Scientist: The target is peptide methionine sulfoxide reductase MsrA: METETNAREVATFGGGCFWCTEAVFKELRGVEKVESGYAGGTVPDPSYEAVCSGRTGHAEVVQVTYDPSVVSYRDLLEVFFATHDPTTLNRQGADVGTQYRSTVLYRDEAQRRVAEEVIAELQRDGAFRDPVVTTLEPLDRFYAAERYHQDYYARNGRQPYCQVVIAPKLAKFRQKFATLRA

The starting design is a 91-residue minibinder: SEEDEEQEEMEEEIRRNFEEYYRALQRGDRERMERVARDMRRRGLGRYALYFRLMLPGMTREEFEDVLPEALNAFRIDMIMYRIPRIRRRR

Predicted starting complex, target first:
Amino acid sequence: METETNAREVATFGGGCFWCTEAVFKELRGVEKVESGYAGGTVPDPSYEAVCSGRTGHAEVVQVTYDPSVVSYRDLLEVFFATHDPTTLNRQGADVGTQYRSTVLYRDEAQRRVAEEVIAELQRDGAFRDPVVTTLEPLDRFYAAERYHQDYYARNGRQPYCQVVIAPKLAKFRQKFATLRA
Amino acid sequence: SEEDEEQEEMEEEIRRNFEEYYRALQRGDRERMERVARDMRRRGLGRYALYFRLMLPGMTREEFEDVLPEALNAFRIDMIMYRIPRIRRRR
């Protein structure tokens, strides 16, 4: 391995309900931690209830800690855009509100540029029927969500939401992205 | 594009089937409910018929409209995943 294990990077994405997003990213090779939380707003230390009000400016996000020698930021973006609908302004499926917006919270200019490039490539090549509305926002602070939100799919796999909504998405993800999986 | 039009047509088919299923559910018409699900499976839309399991007798119109968007979201994401292999081959 050419890179140090201490050379970890962080990527932060909002793609609707963070239970689904967490489940997807936890299956990737080179991803060491996926933490559900809130970012992009101005209210410090928000509760889940405050974020759900839609008045904090925060999105539901996941923060992905990864080894860049194993999986690239570009790979993470491709997974992100393949596993949620980035064309519905301030909503994802039945979840309506700015907290469910499609967003990439970049840590630096390099991340912002790669995100712009991936969006442009996917749009040019016809991945989406409708225009991408994903926001690119500078990451200020990430606030971890309450413990009961973490590892939700792993803990609740038998519940109807997980069986109907999450499990089939993971099955298709596993088939499509086999080369990126752990 | 032609793929966009095909996707729109399939979305409309999903909507029609969910509406028919919802009406049958409200009437207690189990045979119609089963026919809708079977027809969806025959047309390759069976994955989205799984969402009928989230629907309960007596649910309001508002509650139904929470289920349908989730199924359409799943369909849109599946189409995004389908289109990506064609794009990645153009490297």

How does it sit?

Colleague: Every structure and binding outcome here comes from computation, not experiment. The binder's fourth helix lays Ile77, Ile80, Met81 and Ile84 against the target around Ala82. Its third helix covers target Val164, and its first meets target Arg129.

Scientist: Binder Tyr82, in helix 4, grazes target Lys176. Is Y82E likely to harm binding?

Colleague: No, it is predicted to help, and becomes the running best. Glu82 forms a salt bridge with target Lys172, and binder Ile84 gains target Ala127. An acid probably suits these lysines better than a ring.

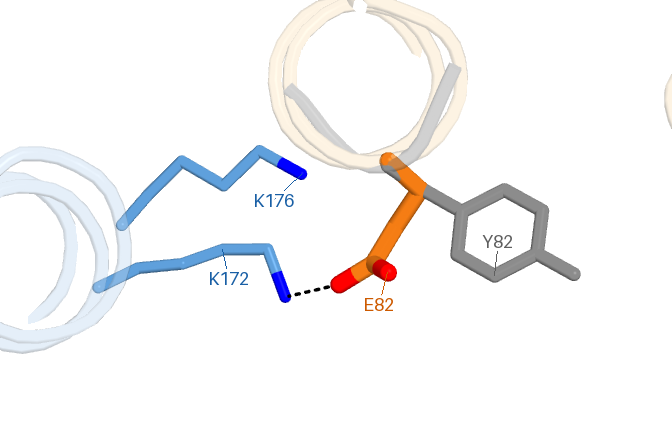
Y82E beside target Lys172 and Lys176, with the old side chain gray, the new one orange and target residues blue. Each close-up shows one of several predicted models, with close polar atoms joined by dashes; the description keeps to bonds found in a majority of the models.

Scientist: Binder Arg53 in helix 3 touches target Val164. Glu70 in helix 4 hydrogen-bonds to target Ala94's backbone, near Asp95. How does R53L/E70F rank against the running best?

Colleague: The running best is predicted to bind far more strongly. The variant has no reliable placement, so contacts cannot explain the drop.

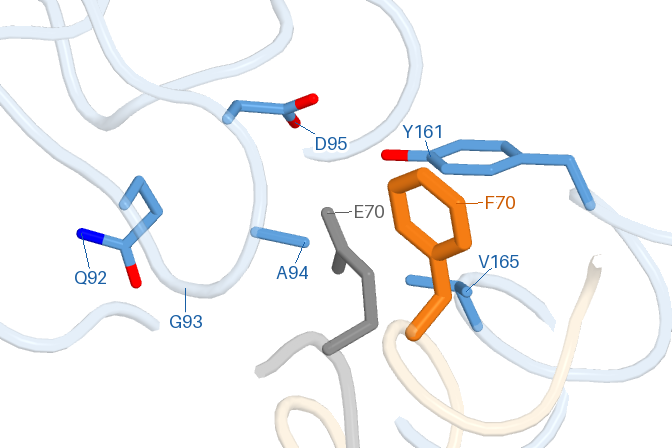
E70F near target Ala94 and Asp95.

Scientist: Binder Tyr51 in helix 3 rests on target Val164 and Val165; the binder's terminal Arg91 has no steady partner. True or false: Y51W/R91S binds less tightly?

Colleague: True, as modelled. Trp51 keeps both valines and Ser91 stays free, while binder Ile84 loses target Ala127. Neither mutation can be blamed alone.

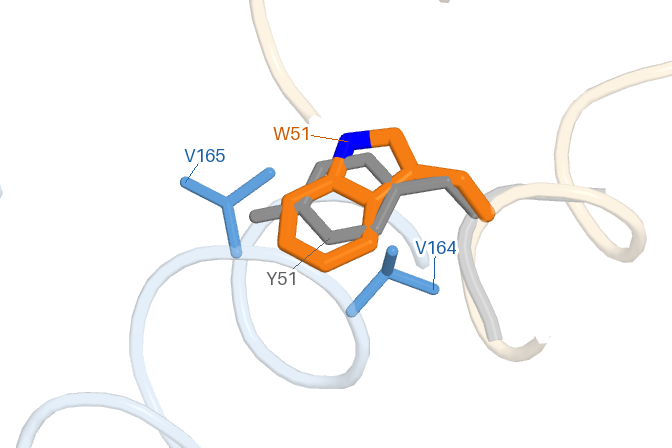
Y51W against target Val164 and Val165.

Scientist: In binder helix 4, Asp66 skims target Ala94 and Pro69 rests on it. Briefly: D66R/P69E and binding?

Colleague: A predicted improvement, so both carry forward. Both new residues contact Ala94, and Glu69 pairs with target Arg91. Binder Ile77, Ile84 and Arg88 gain contacts too. The charge pair may help, as may removing a helix-straining proline.

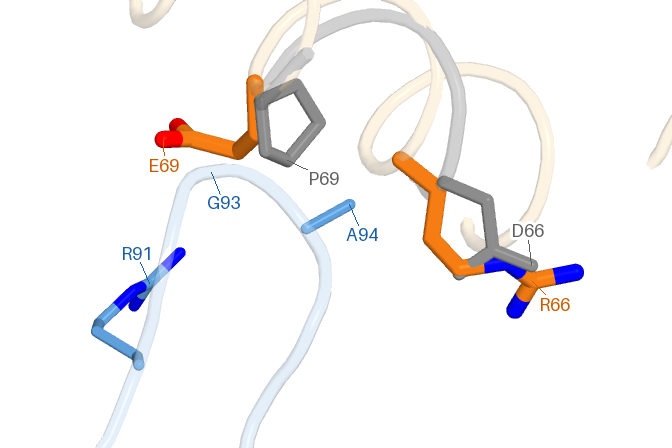
D66R/P69E near target Arg91 and Ala94.

Scientist: Binder Leu54 in helix 3 touches target Pro160 and Val164; binder Ile77 meets target Thr83, His84 and Lys169. Is L54F/I77V likely to be stickier?

Colleague: No, it is predicted to be far less sticky. Phe54 keeps its partners, but Val77 retains only Lys169, and binder Arg53, Arg66 and Glu70 lose contacts. The changed bulk may shift the helices.

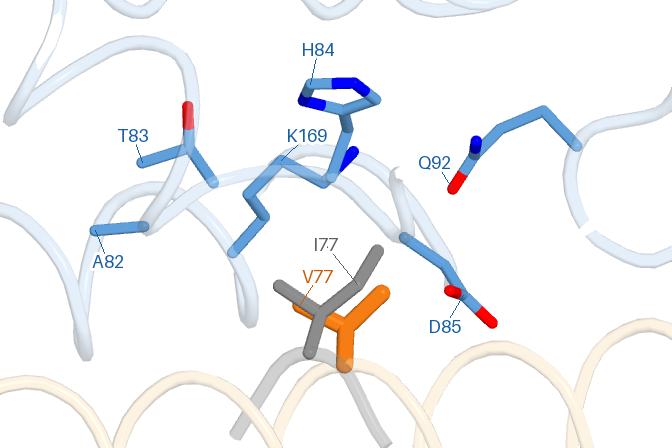
I77V near target Thr83, His84 and Lys169.

Scientist: Binder Glu70 still bonds to target Ala94 near Asp95, and Pro85 in helix 4 touches target Phe177. Is E70S/P85A likely to be harmful?

Colleague: No, the prediction improves, making this the running best. Ser70 gives up the hydrogen bond, while Ala85 and binder Met81 both contact target Lys176 and Phe177. Less repulsion from Asp95, a more regular helix, or both could explain it.

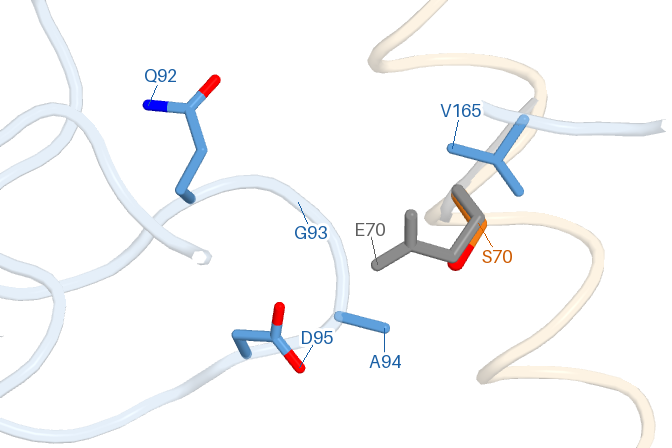
E70S near target Ala94 and Asp95.

Scientist: Binder Arg53 now hydrogen-bonds to target Gln163 besides touching Val164, and binder Ile77 also reaches target Asp85. Which binds more strongly, R53L/I77V or the running best?

Colleague: Neither; their predictions look equivalent. Leu53 keeps Val164 without the hydrogen bond, and Val77 loses only target Lys169. That casts suspicion on the phenylalanines in the earlier large drops, though the surrounding sequence differs.

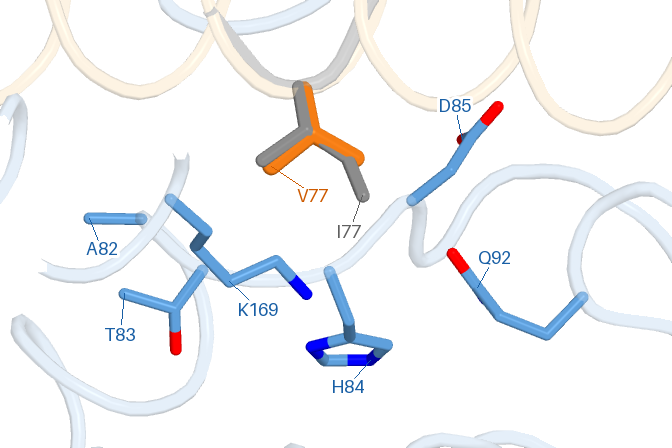
I77V near target Thr83, Asp85 and Lys169.

Scientist: Binder Tyr51 covers the target valines, and binder Arg91 now pairs with target Glu78, Glu121 and Asp125, near Arg74. True or false: Y51M/R91N binds less tightly?

Colleague: False; predicted binding is roughly equal. Met51 covers both valines, and Asn91 only brushes Asp125. Salt bridges from a flexible chain end may be worth little.

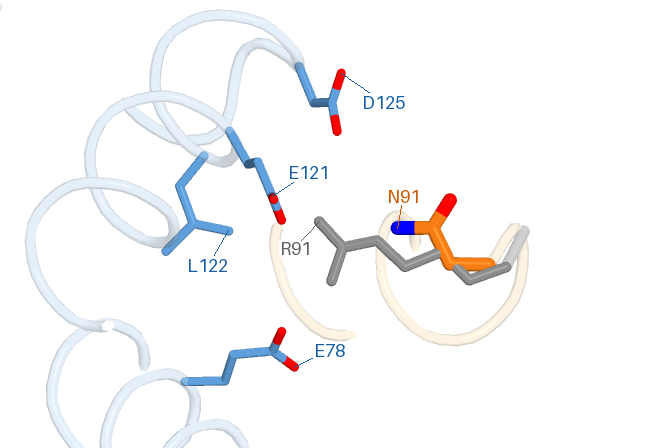
R91N near target Glu78, Glu121 and Asp125.

Scientist: Binder Asp4 in helix 1 touches target Arg129, and Asp78 in helix 4 touches target Lys172. In short, what does D4E/D78A do?

Colleague: No effect is predicted. Both replacements keep those partners, suggesting binder position 78 needs no charge.

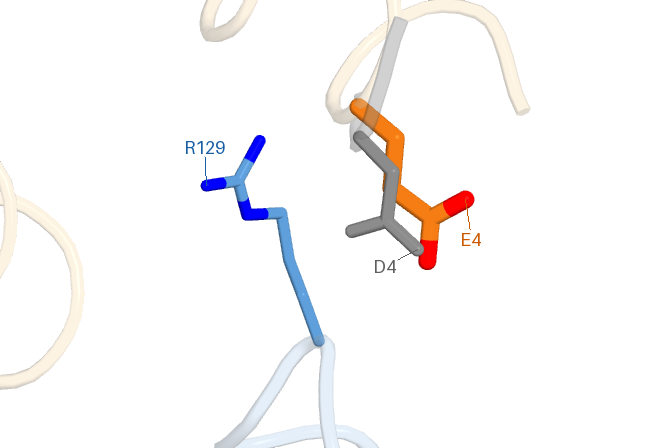
D4E beside target Arg129.

Scientist: Binder Ile77 lies along target Thr83 to Asp85 and Lys169; binder Glu82 pairs with target Lys172 and touches Lys176. Would I77V/E82D be stickier?

Colleague: No, the prediction is about unchanged. Val77 again loses Lys169, while Asp82 bridges both Lys172 and Lys176. The shorter acid seems sufficient.

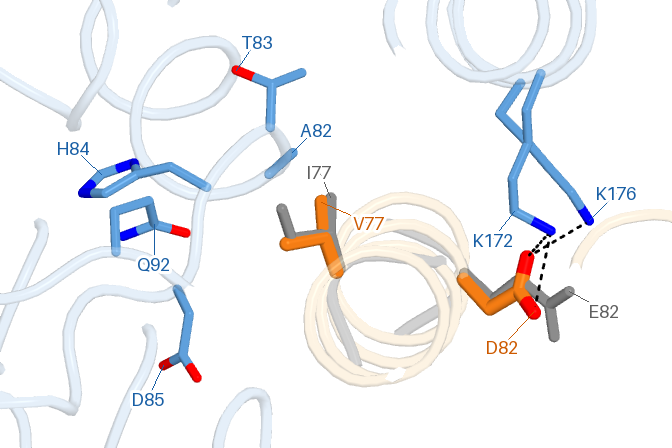
I77V/E82D near target His84, Lys172 and Lys176.

Scientist: Binder Arg47 in helix 3 leans on target Pro168; Leu72 in helix 4 has no steady target contact. Is R47D/L72I likely to hurt?

Colleague: No, it is predicted to be neutral. Ile72 stays off the target. Asp47 and binder Asp78 pair with target Lys172 while binder Glu82 lets go, so the gains and losses may cancel.

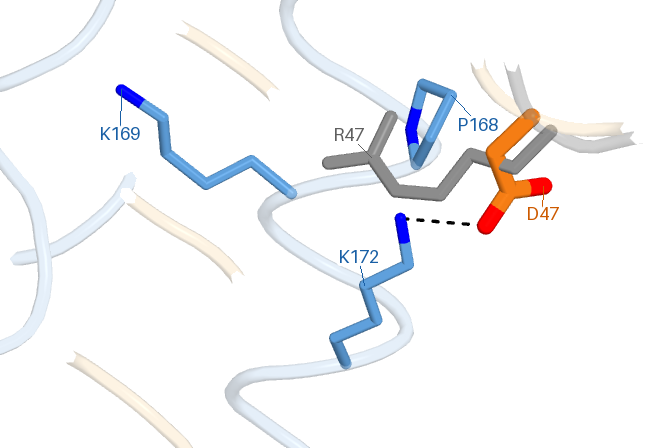
R47D near target Pro168 and Lys172.

Scientist: In binder helix 1, Gln7 grazes target Arg129 and Glu11 forms a salt bridge with it. Where does Q7M/E11V rank?

Colleague: Level with the running best in predicted strength. Val11 loses contact, but Met7 lies against Arg129 and binder Glu8 takes over the bridge, perhaps compensating.

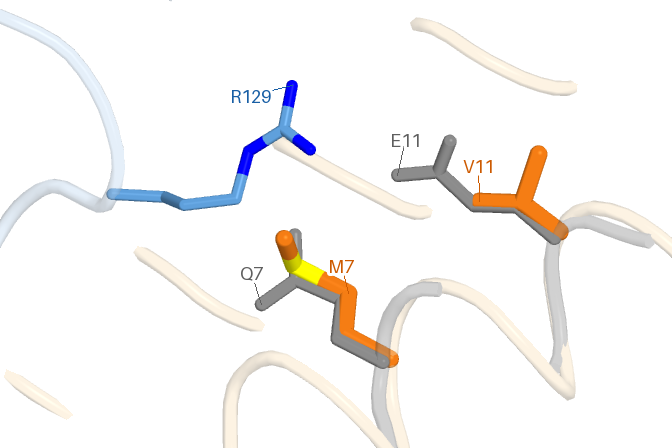
Q7M/E11V beside target Arg129.

Scientist: Binder Tyr51 and Arg53 together cover target Gln163 to Val165. True or false: Y51F/R53L loosens binding?

Colleague: False; computed binding is similar. Both keep their valine contacts, though the Gln163 hydrogen bond goes. Nonpolar contact appears to matter more here than polar tips.

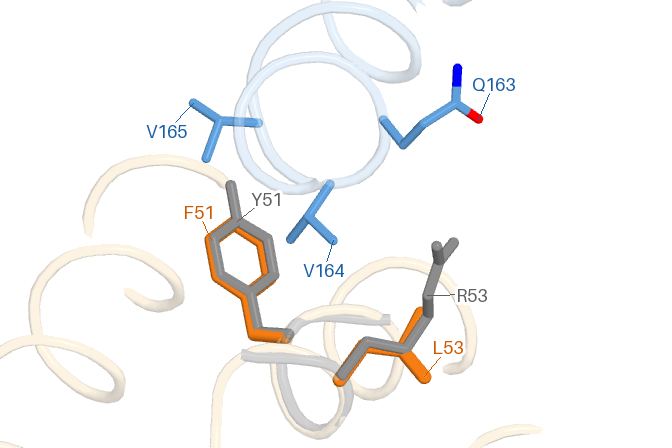
Y51F/R53L against target Gln163, Val164 and Val165.

Scientist: Binder Met81 nestles among target Ala82, Lys172, Phe173, Lys176 and Phe177, a turn from binder Ile77 on target His84. Briefly: I77V/M81R and binding?

Colleague: A large predicted loss, with no dependable bound arrangement. Since Val77 is tolerated in other pairs, Arg81 is the likelier cause: it would push positive charge between aromatic rings and lysines.

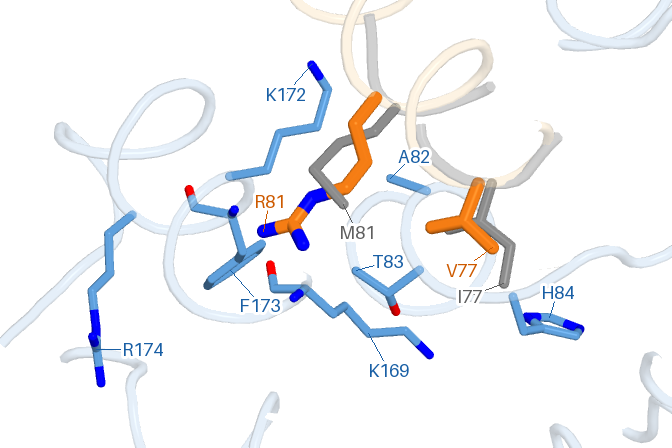
I77V/M81R laid onto the earlier design's pose, near target Ala82, Lys172 and Phe173.

Scientist: Take binder Arg53, on target Gln163 and Val164, and binder Ile77, around target His84. Is R53Q/I77V stickier?

Colleague: No, it is expected to bind similarly. Gln53 keeps Val164, and Val77 keeps target Thr83 to Asp85. Arginine's charge again seems dispensable.

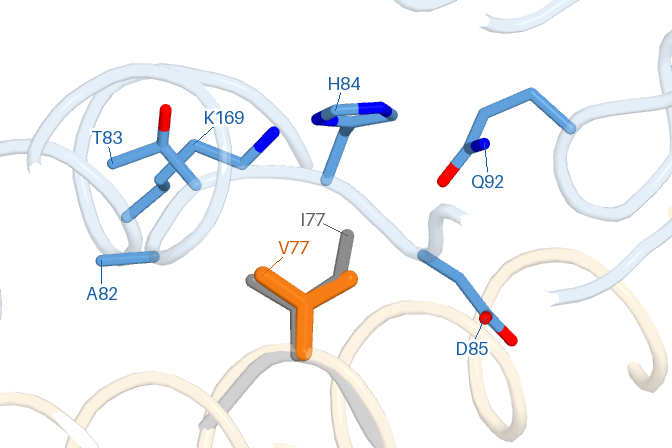
I77V near target Thr83, His84 and Asp85.

Scientist: Binder Gln7 only skims target Arg129, and binder Ile77 sits as before. Is Q7E/I77V likely to be harmful?

Colleague: No, it is neutral as modelled. Val77 holds its usual patch, and Glu7 adds a salt bridge to Arg129, perhaps redundant with that of binder Glu11.

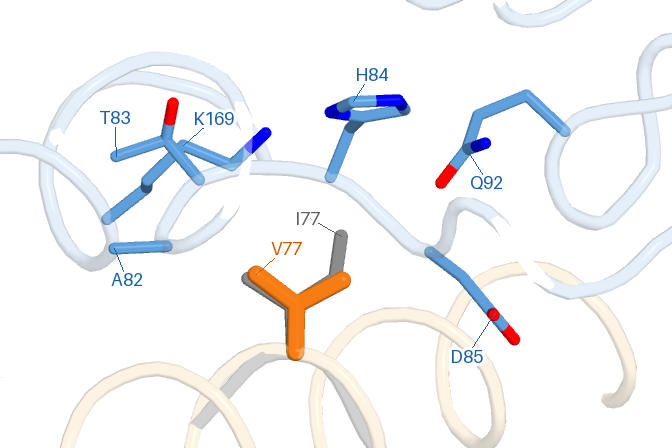
I77V beside target His84 and Asp85.

Scientist: Binder Arg30 in helix 2 has no steady partner, while binder Arg47 touches target Pro168. Which is stronger, R30A/R47S or the running best?

Colleague: Neither, by prediction. Ala30 stays uninvolved. Ser47 hydrogen-bonds to target Lys172 as binder Glu82 loses it, apparently another even exchange.

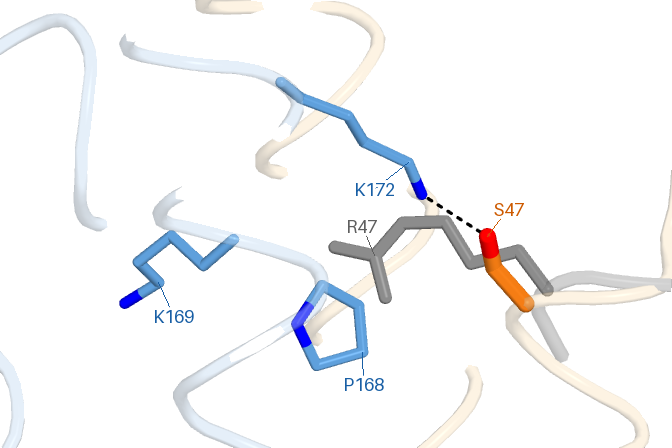
R47S near target Pro168 and Lys172.

Scientist: Binder Asp4 and Asp78 touch target Arg129 and Lys172, respectively. True or false: D4F/D78E binds less tightly?

Colleague: False; modelled binding is about equal. Phe4 adds target Phe128, and the new glutamate pairs with Lys172. The contacts do not explain why these additions bring no gain.

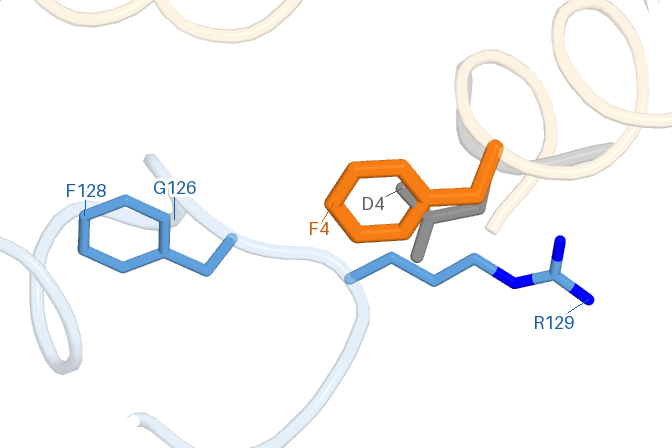
D4F near target Phe128 and Arg129.

Scientist: Which design is best overall?

Colleague: The one carrying D66R/P69E/E70S/Y82E/P85A, all in helix 4. It has a confidently modelled interface and is predicted to bind far better than the start: SEEDEEQEEMEEEIRRNFEEYYRALQRGDRERMERVARDMRRRGLGRYALYFRLMLPGMTREEFERVLESALNAFRIDMIMERIARIRRRR

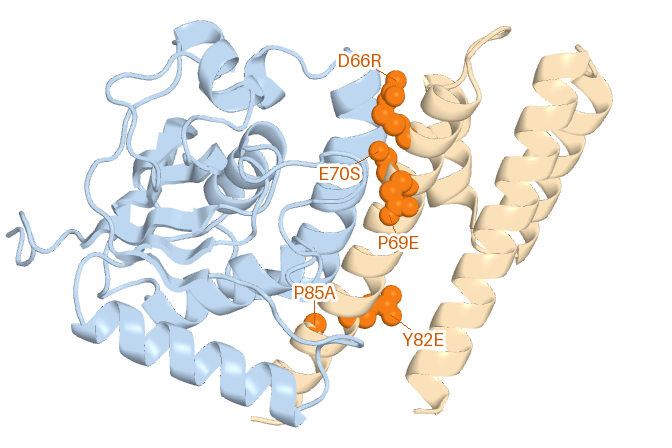
The final complex, with the target pale blue, the binder pale orange and side chains that differ from the start as orange spheres.

Scientist: What does this target want from a binder?

Colleague: The predictions favor a nonpolar helical face at binder positions 77, 80, 81 and 84, with methionine at 81 beside target Phe173 and Phe177. Binder positions 51, 53 and 54 cover the patch around target Val164. Position 51 accepts tyrosine, phenylalanine or methionine, 53 accepts arginine, leucine or glutamine, and leucine is the safer choice at 54.

Around that core, they favor an acid at binder position 82 facing the target's lysines, binder Arg66 with Glu69 near target Ala94 and Arg91, and binder Ser70 with Ala85. Those last four are supported only as pairs. Extra contacts from helix 1 bring no predicted gain.

They disfavor designs with arginine at binder position 81, phenylalanine at 54 or 70, or tryptophan at 51, although each warning is inferred from a double mutation.